# An antibody Fv against an anti-sigma factor antagonist

The binder covers a surface of helices and connecting loops, where a patch of leucine and isoleucine lies among lysines and acidic side chains. The target is an anti-sigma factor antagonist from the Bacteroidota/Chlorobiota group. All structures and effects on binding described here are computed predictions, not measurements.

Target sequence: MGLIKIDELEKYVVVHLEGDFVSNDDINLLRSTLKSIAEKENNLTIVNLEKTNFLSSASMGVLLSSNAVFERNNGKLVLCKPNDYIRNLFKITKLDLILDIFPTQKEAEQKLEEFRKKEKL

Starting Fv: VH: QVQLQQSGAEVKKPGESLKISCEASGYDFTDDPIGWVRQMPGKGLEWMGIIDPDFGATRYSPPFQGQVTITADRSITTAYLEWSSLKASDTAMYYCARIEVTGYGIYLDPWGQGTLVTVSS VL: DIQMTQSPDSLAVSLGERATINCESSQTLYYYDDDDGPHAWYQQKPGQPPKLLISWDGSDLSGVPDRFSGSGSGTSFTLTISSLQAEDVAVYYCQQFQYKRITFGQGTRLEIK

Structure prediction before any mutation:
């Protein structure tokens, strides 16, 4: 069962995914949560995978579709701290060429700051 | 053998739309992403962006975000590059290429033959 | 944008002599990825598309003469042609992967002296 915890900070939002994201309920919750955040004024968002054990193919599909929703809303979605299994899953599927995925949250924060500066120019 | 066959040269006027194609053969089209590369007259190679044909997900290099659209049609194993309104500065050679991902590298092989796009009044 | 810098921009070498082209990627402090760094060299002859010449994995590609070799360390990548032939006249591009992106050097034009 997957749990979602949200830390709303001044400049960005951190979405912590915990456990296994495999059921339809998990996938639907992930989709609705990210869509809701993408529609806000503060939609620079980090998905922190540190406590994520497993992602299904459908959950990866939600991350890809959510990435596009954030782009359409002039926001940015980045991921960080995948375990070795999840990191390898993105690599095998080559979706790490599409999604911004970082080993640390600090690097993800730097990417969002770069994005914020470029958006104002 | 793996091949990428591009559509023929185009002569257009500013403001016109254009969609050029890249037909893949000799491999499973959904296995590897397709990338697009621009080469302006007398200039070097510029990375434009990538499409994952399985999910239809794209990633654009920043100068090209919002300037072009990359799509794919799995049923005819074809990727596309599209402009809604061409500018004279879009005059260039456009290449598609298969992105080959190995345990040791990420590189472009093979390349399409190129599509020359000329935009002039 | 992150770009590679090639040196020299152009190079004239006598037939049978050694040609060396260098490429240096710009560094970033944002993140580490095992795939970051130089990945390939491409040869582009006049009127032709670029062609993969050397890959980072060290595999020689079919149809690439033994006189072409690549070597690198960290952010640096070097292409060497041990004995230049007339058909080697081309523009050579290095390519890197960084930030989940492919980027190219500006190109090096190689000519016969």
């Amino acid at each position: 069962m997957g749990l979602i915890k949200i830390d709303e900070l001044e400049k960005y939002v951190v979405v912590h995914l915990e456990g296994d994201f495999v059921s339809n309920d998990d996938i639907n919750l992930l989709r609705s949560t990210l869509k809701s955040i993408a529609e806000k004024e503060n939609n620079l968002t980090i998905v922190n995978l540190e406590k994520t054990n497993f992602l299904s193919s459908a959950s990866m599909g939600v991350l890809l579709s959510s990435n596009a929703v954030f782009e359409r809303n002039n926001g940015k979605l980045v991921l960080c701290k995948p375990n070795d299994y999840i990191r390898n899953l993105f690599k095998i599927t080559k979706l790490d060429l599409i999604l911004d995925i970082f080993p640390t949250q600090k690097e993800a924060e730097q990417k969002l700051e770069e994005f914020r500066k470029k958006e104002k120019l | 053998q793996v091949q990428l066959q591009q559509s023929g040269a185009e002569v257009k006027k500013p403001g016109e739309s254009l969609k050029i194609s890249c037909e893949a053969s000799g491999y499973d089209f959904t296995d590897d992403p397709i990338g697009w590369v621009r080469q302006m007259p007398g200039k070097g190679l510029e990375w434009m962006g990538i499409i994952d044909p399985d999910f239809g997900a794209t990633r654009y290099s920043p100068p090209f975000q919002g300037q072009v659209t990359i799509t794919a049609d799995r049923s005819i194993t074809t990727a596309y590059l599209e402009w809604s309104s061409l500018k004279a500065s879009d005059t260039a050679m456009y290449y598609c290429a298969r992105i080959e991902v190995t345990g040791y590298g990420i590189y472009l092989d093979p390349w399409g033959q190129g599509t020359l796009v000329t935009v002039s009044s | 944008d992150i770009q590679m810098t090639q040196s020299p921009d152009s190079l004239a070498v006598s037939l049978g002599e050694r040609a060396t082209i260098n490429c240096e990627s710009s560094q970033t402090l944002y993140y580490y990825d095992d795939d970051d760094g130089p990945h390939a060299w491409y040869q582009q002859k006049p009127g032709q598309p670029p062609k993969l010449l050397i890959s980072w994995d060290g595999s020689d590609l079919s149809g690439v003469p033994d006189r072409f070799s690549g070597s690198g360390s960290g952010t640096s990548f070097t292409l060497t042609i041990s004995s230049l032939q007339a058909e080697d006249v081309a523009v050579y591009y290095c390519q890197q992967f960084q930030y989940k992106r492919i980027t190219f050097g500006q190109g090096t034009r190689l000519e016969i002296k």

Binder residues carry the prefix H: for the heavy chain or L: for the light chain, and target residues have no prefix. Numbering runs sequentially along each chain and follows no antibody scheme. Each candidate is made from, and compared with, the parent sequence, meaning the best design so far.

## CDR-H1 and CDR-H2 around Lys94 and Leu95

The first candidate is H:P33S, at a CDR-H1 proline that rests against target Lys94. It ranks far worse than the parent sequence, and no reliable binding pose emerges. Proline restrains the backbone and offers a small nonpolar surface, and serine probably gives up both advantages.

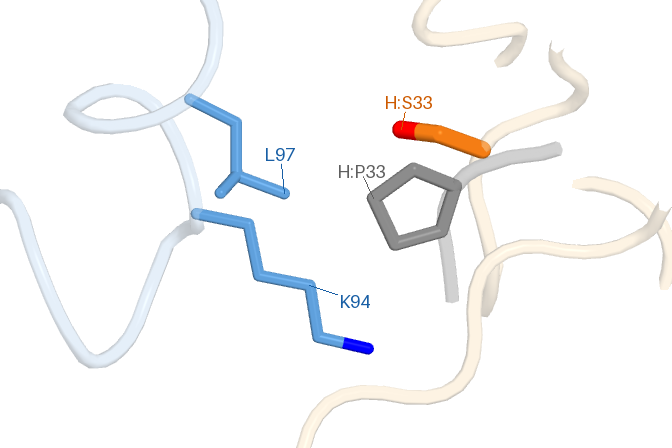
H:P33S beside Lys94 and Leu97, with the old side chain in gray, the new one in orange and target residues in blue. In every panel, a dashed line is a polar contact in that particular model; the description keeps to bonds found in a majority of the models.

H:F55R/L:Y32K changes both chains. H:Phe55 in CDR-H2 lies against Gly61, Leu64 and Leu95, while L:Tyr32 in CDR-L1 only grazes Pro103 and Glu107. The pair ranks far worse, leaving the binder's placement uncertain. A charged arginine among leucines is a plausible cause, but the two effects cannot be separated.

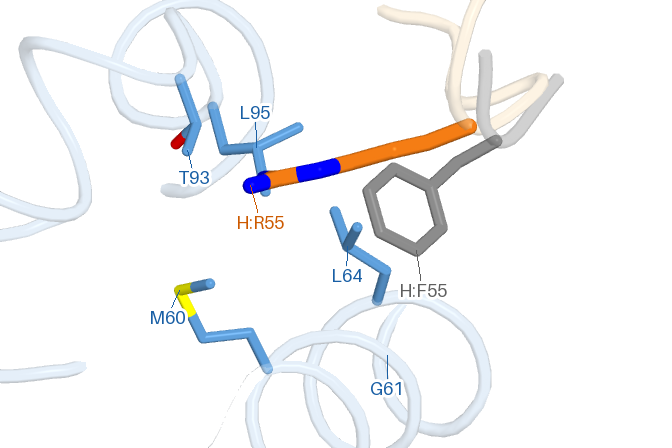
H:F55R overlaid on the parent pose, near Gly61, Leu64 and Leu95.

With H:P33E, the proline against Lys94 becomes an acid that could in principle pair with the lysine. This candidate also ranks far worse. There is no dependable structure to inspect, but the serine and glutamate results together suggest that proline's shape matters more here than a polar partner for Lys94.

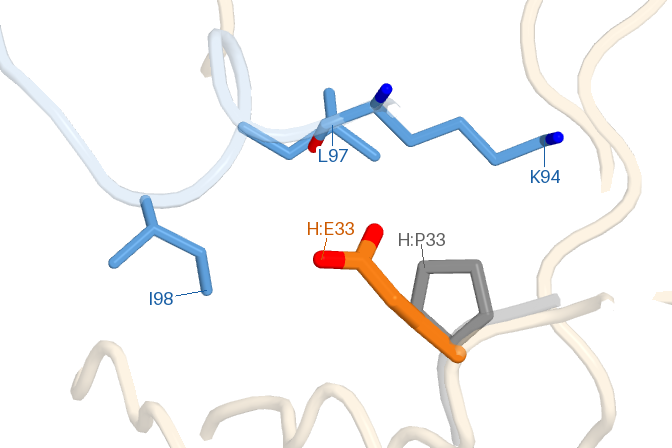
H:P33E overlaid on the parent pose, with Lys94, Leu97 and Ile98.

## The light-chain edge and the neighbouring leucines

In CDR-L3, L:K100N replaces a lysine that leans on target Asp96. The result ranks far worse, with no well-defined complex. Asparagine is shorter and neutral, so it may lack the reach or charge that suits this acidic spot.

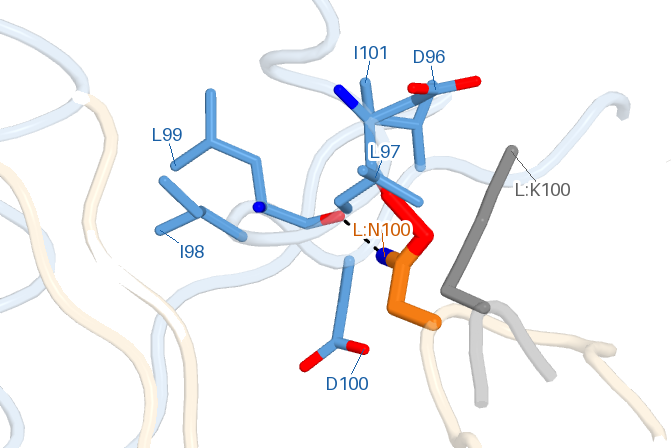
L:K100N beside the target stretch from Asp96 to Ile101.

H:F55Y/L:Y31P adds a hydroxyl to the ring touching Gly61, Leu64 and Leu95, and puts proline in place of a CDR-L1 tyrosine that contacts Phe102 and Glu107. Together the mutations rank far worse, and the pose is unresolved. The hydroxyl may fit poorly among leucines, or the proline may cost ring contacts and distort its loop.

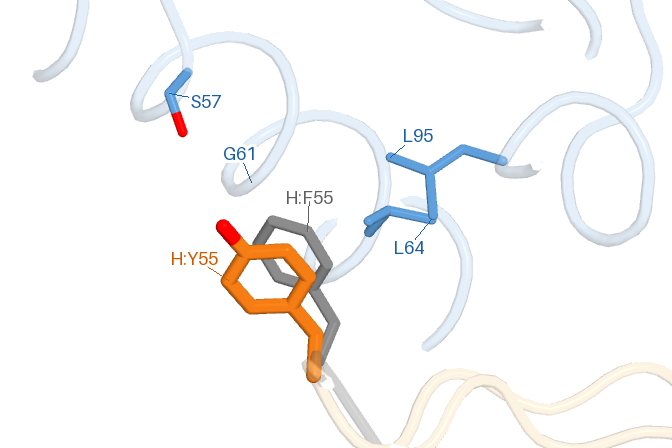
H:F55Y overlaid on the parent pose, with Ser57, Gly61, Leu64 and Leu95.

In L:Y30N/L:K100G, the residues replaced are a CDR-L1 tyrosine that brushes Glu107 and the lysine against Asp96. The candidate ranks far worse and cannot be placed with confidence. That agrees with the earlier loss of L:Lys100, although the tyrosine mutation may contribute too.

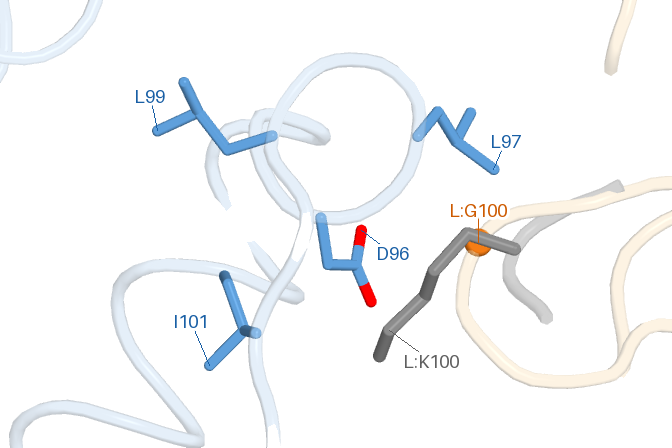
L:K100G with Asp96, Leu97, Leu99 and Ile101.

## Heavy-chain contacts from Lys94 to Ile98

H:V101T exchanges a methyl group for a hydroxyl on the CDR-H3 valine that touches Lys94. It ranks worse, a milder setback than the preceding ones, and its contacts are uncertain. Since the two side chains have nearly the same shape, added polarity is the likely cost.

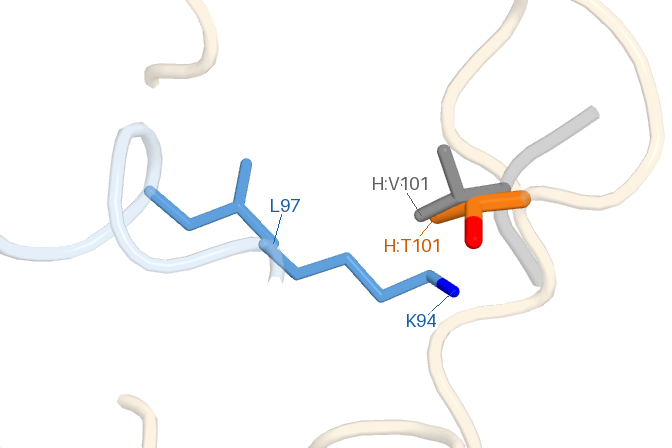
H:V101T next to Lys94 and Leu97.

H:A57P alters a CDR-H2 alanine nestled against Leu64. Proline here ranks far worse and yields no trustworthy pose. Its ring removes a backbone NH and limits backbone angles, which could disturb the loop that also carries H:Phe55.

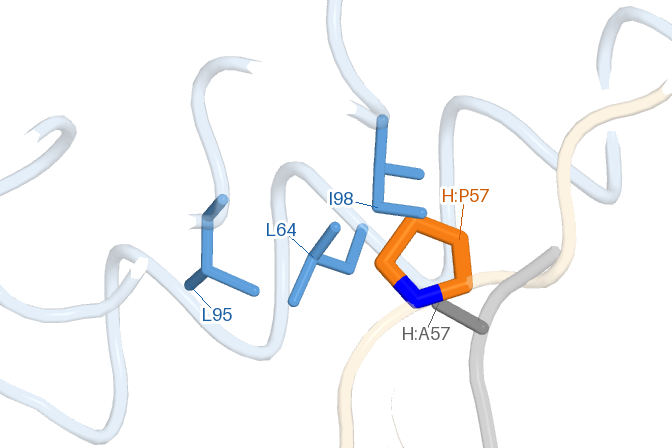
H:A57P overlaid on the parent pose, near Leu64, Leu95 and Ile98.

Also in CDR-H2, H:I50T replaces an isoleucine that meets Leu97 and Ile98. The ranking is far worse, and the complex has no settled geometry. A smaller, more polar side chain probably covers these hydrophobic residues less well. The starting design remains the parent sequence.

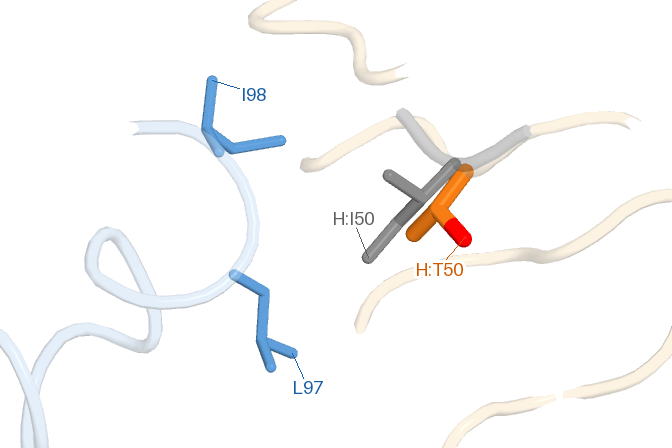
H:I50T overlaid on the parent pose, with Leu97 and Ile98.

## CDR-H3 outside the contact surface

H:Y104D puts an acid in place of a tyrosine that has no consistent contact with the target. This candidate ranks better and becomes the parent sequence. The aspartate makes no lasting contact either, and elsewhere L:Lys100 comes away from Asp96. The contacts do not explain the gain, and they hint that the value of L:Lys100 goes beyond touching Asp96.

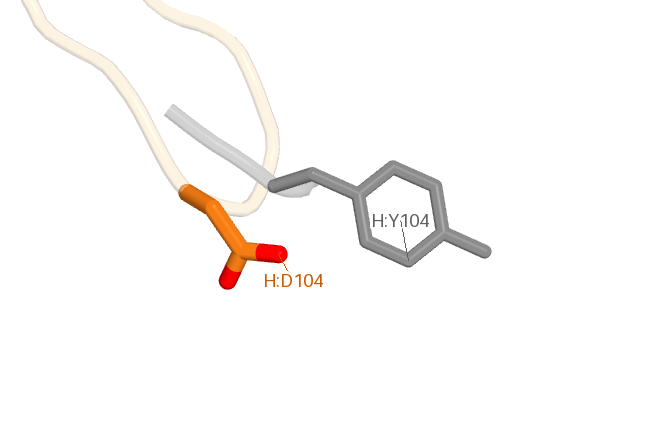
H:Y104D, with no target residue near enough to be drawn.

## CDR-H2 over Leu95

H:F55E brings a negative charge to the position whose ring covers Gly61, Leu64 and Leu95. It ranks far worse than the new parent sequence, without a credible pose. Arginine, tyrosine and glutamate have all appeared here in much poorer candidates, though only glutamate is tested alone. The simplest inference is that this patch prefers a wholly nonpolar side chain.

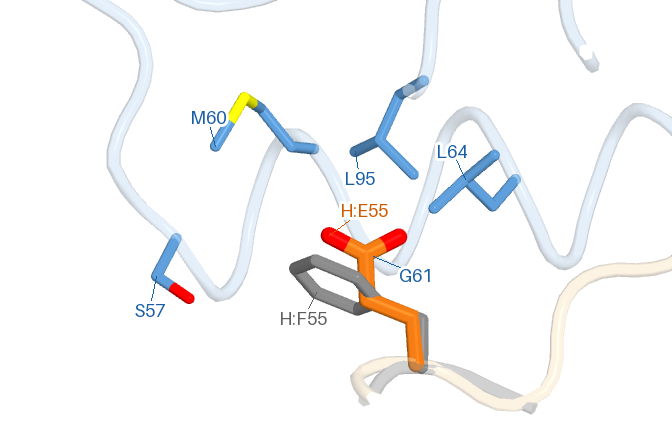
H:F55E overlaid on the parent pose, near Met60, Gly61, Leu64 and Leu95.

H:D52L swaps an aspartate lying against Leu95 for a hydrophobic residue of similar shape. The mutation ranks better and is carried forward with H:Y104D. The leucine touches Lys94 and Ile98 as well as Leu95. Elsewhere L:Lys100 returns to Asp96, while H:Asp32 loses its salt bridge to Lys94 and H:Phe55 no longer reaches Gly61. Replacing a carboxylate with hydrocarbon on this nonpolar surface apparently outweighs those losses.

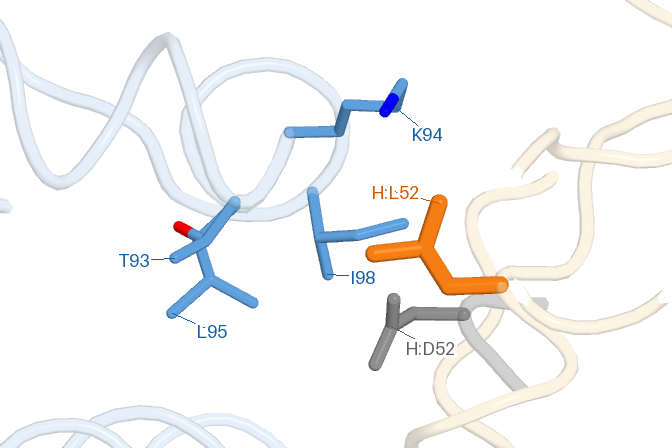
H:D52L among Thr93, Lys94, Leu95 and Ile98.

## The light chain around Phe102 and Lys111

L:Y32W/L:Y99D changes two tyrosines. In the parent sequence, L:Tyr32 makes only glancing contact with Glu107, and L:Tyr99 in CDR-L3 sits against Phe102 and Lys111. The pair ranks better, so both mutations join the parent sequence.

L:Trp32 spreads across Pro82, Arg87, Ile101, Phe102 and Pro103, a surface that plausibly suits a broad indole ring. L:Asp99 forms a salt bridge with Lys111, but also lies near the like charges of Asp100 and Glu114. Neither mutation is tested alone, so the gain belongs to the pair.

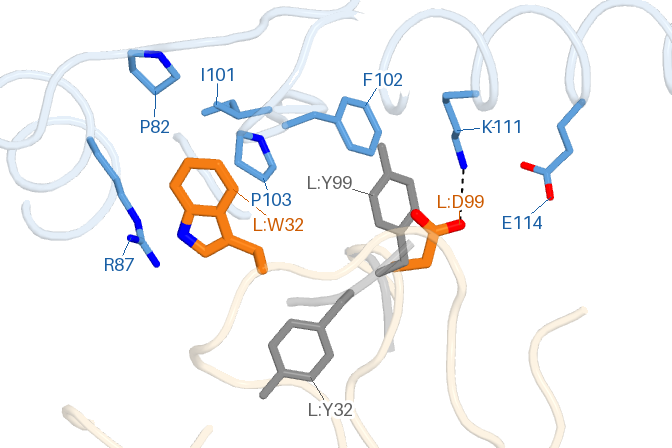
L:Y32W/L:Y99D with the earlier binder overlaid on the new pose, showing Pro82, Arg87, Ile101, Phe102, Pro103, Lys111 and Glu114.

## CDR-H3 against Lys94

H:V101T is now tried in the updated parent sequence, where the valine still rests on Lys94. Again it ranks worse, and valine stays. This time the contacts can be read: threonine keeps touching Lys94 and adds a hydrogen bond to it. That bond probably does not repay the cost of taking a hydroxyl out of water, so a new polar contact need not mean a better design.

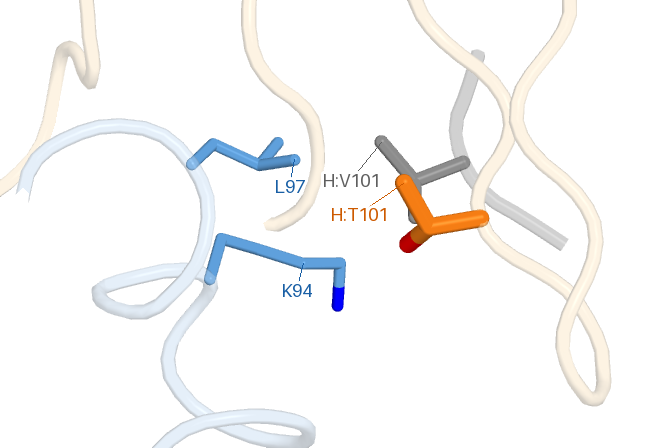
H:V101T in the updated parent sequence, beside Lys94 and Leu97.

## The whole interface

The best design carries H:D52L/H:Y104D/L:Y32W/L:Y99D. It ranks far better than the starting Fv, and its interface is predicted with confidence.

Final Fv: VH: QVQLQQSGAEVKKPGESLKISCEASGYDFTDDPIGWVRQMPGKGLEWMGIILPDFGATRYSPPFQGQVTITADRSITTAYLEWSSLKASDTAMYYCARIEVTGDGIYLDPWGQGTLVTVSS VL: DIQMTQSPDSLAVSLGERATINCESSQTLYYWDDDDGPHAWYQQKPGQPPKLLISWDGSDLSGVPDRFSGSGSGTSFTLTISSLQAEDVAVYYCQQFQDKRITFGQGTRLEIK

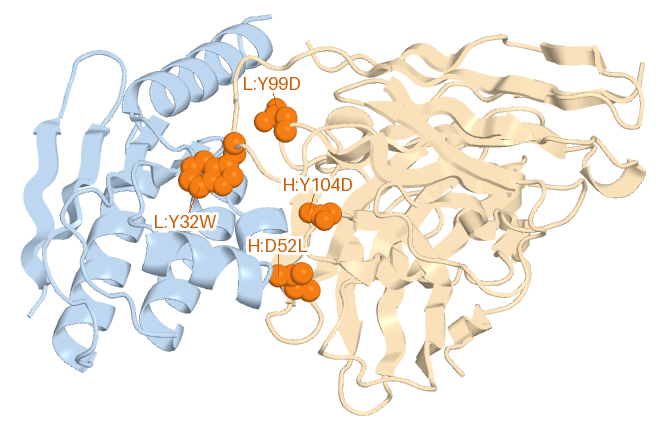
The final complex, with the target in pale blue, the binder in pale orange and side chains that differ from the start as orange spheres.

On the heavy chain, the predictions favor nonpolar side chains over Leu64, Leu95, Leu97 and Ile98. These are supplied by aliphatic H:Ile50 and H:Leu52, aromatic H:Phe55 and small H:Ala57. Lys94 is best met by nonpolar H:Pro33 and H:Val101, alongside a hydrogen bond from the backbone of H:Asp31. H:Arg59, which is never varied, bonds to the backbone of Ile98 and pairs with Asp100. Away from the contacts, H:Asp104 is preferred to tyrosine for reasons that remain unclear.

On the light chain, the favored combination is a large aromatic, L:Trp32, near Phe102 and an acid, L:Asp99, at Lys111, with L:Lys100 kept beside Asp96. In the final model, L:Phe97 also covers Leu97, L:Tyr30 lies along the helix bearing Gln110 and Lys111, and L:Asp33 and L:Asp34 pair with Arg87, the latter also reaching Lys91. The individual worth of these further contacts is untested.

The predictions argue against polar or charged side chains on the hydrophobic patch, against proline in place of H:Ala57, and against giving up L:Lys100. They also disfavor trading the nonpolar contacts around Lys94 for side chains that merely offer it a hydrogen bond or an opposite charge.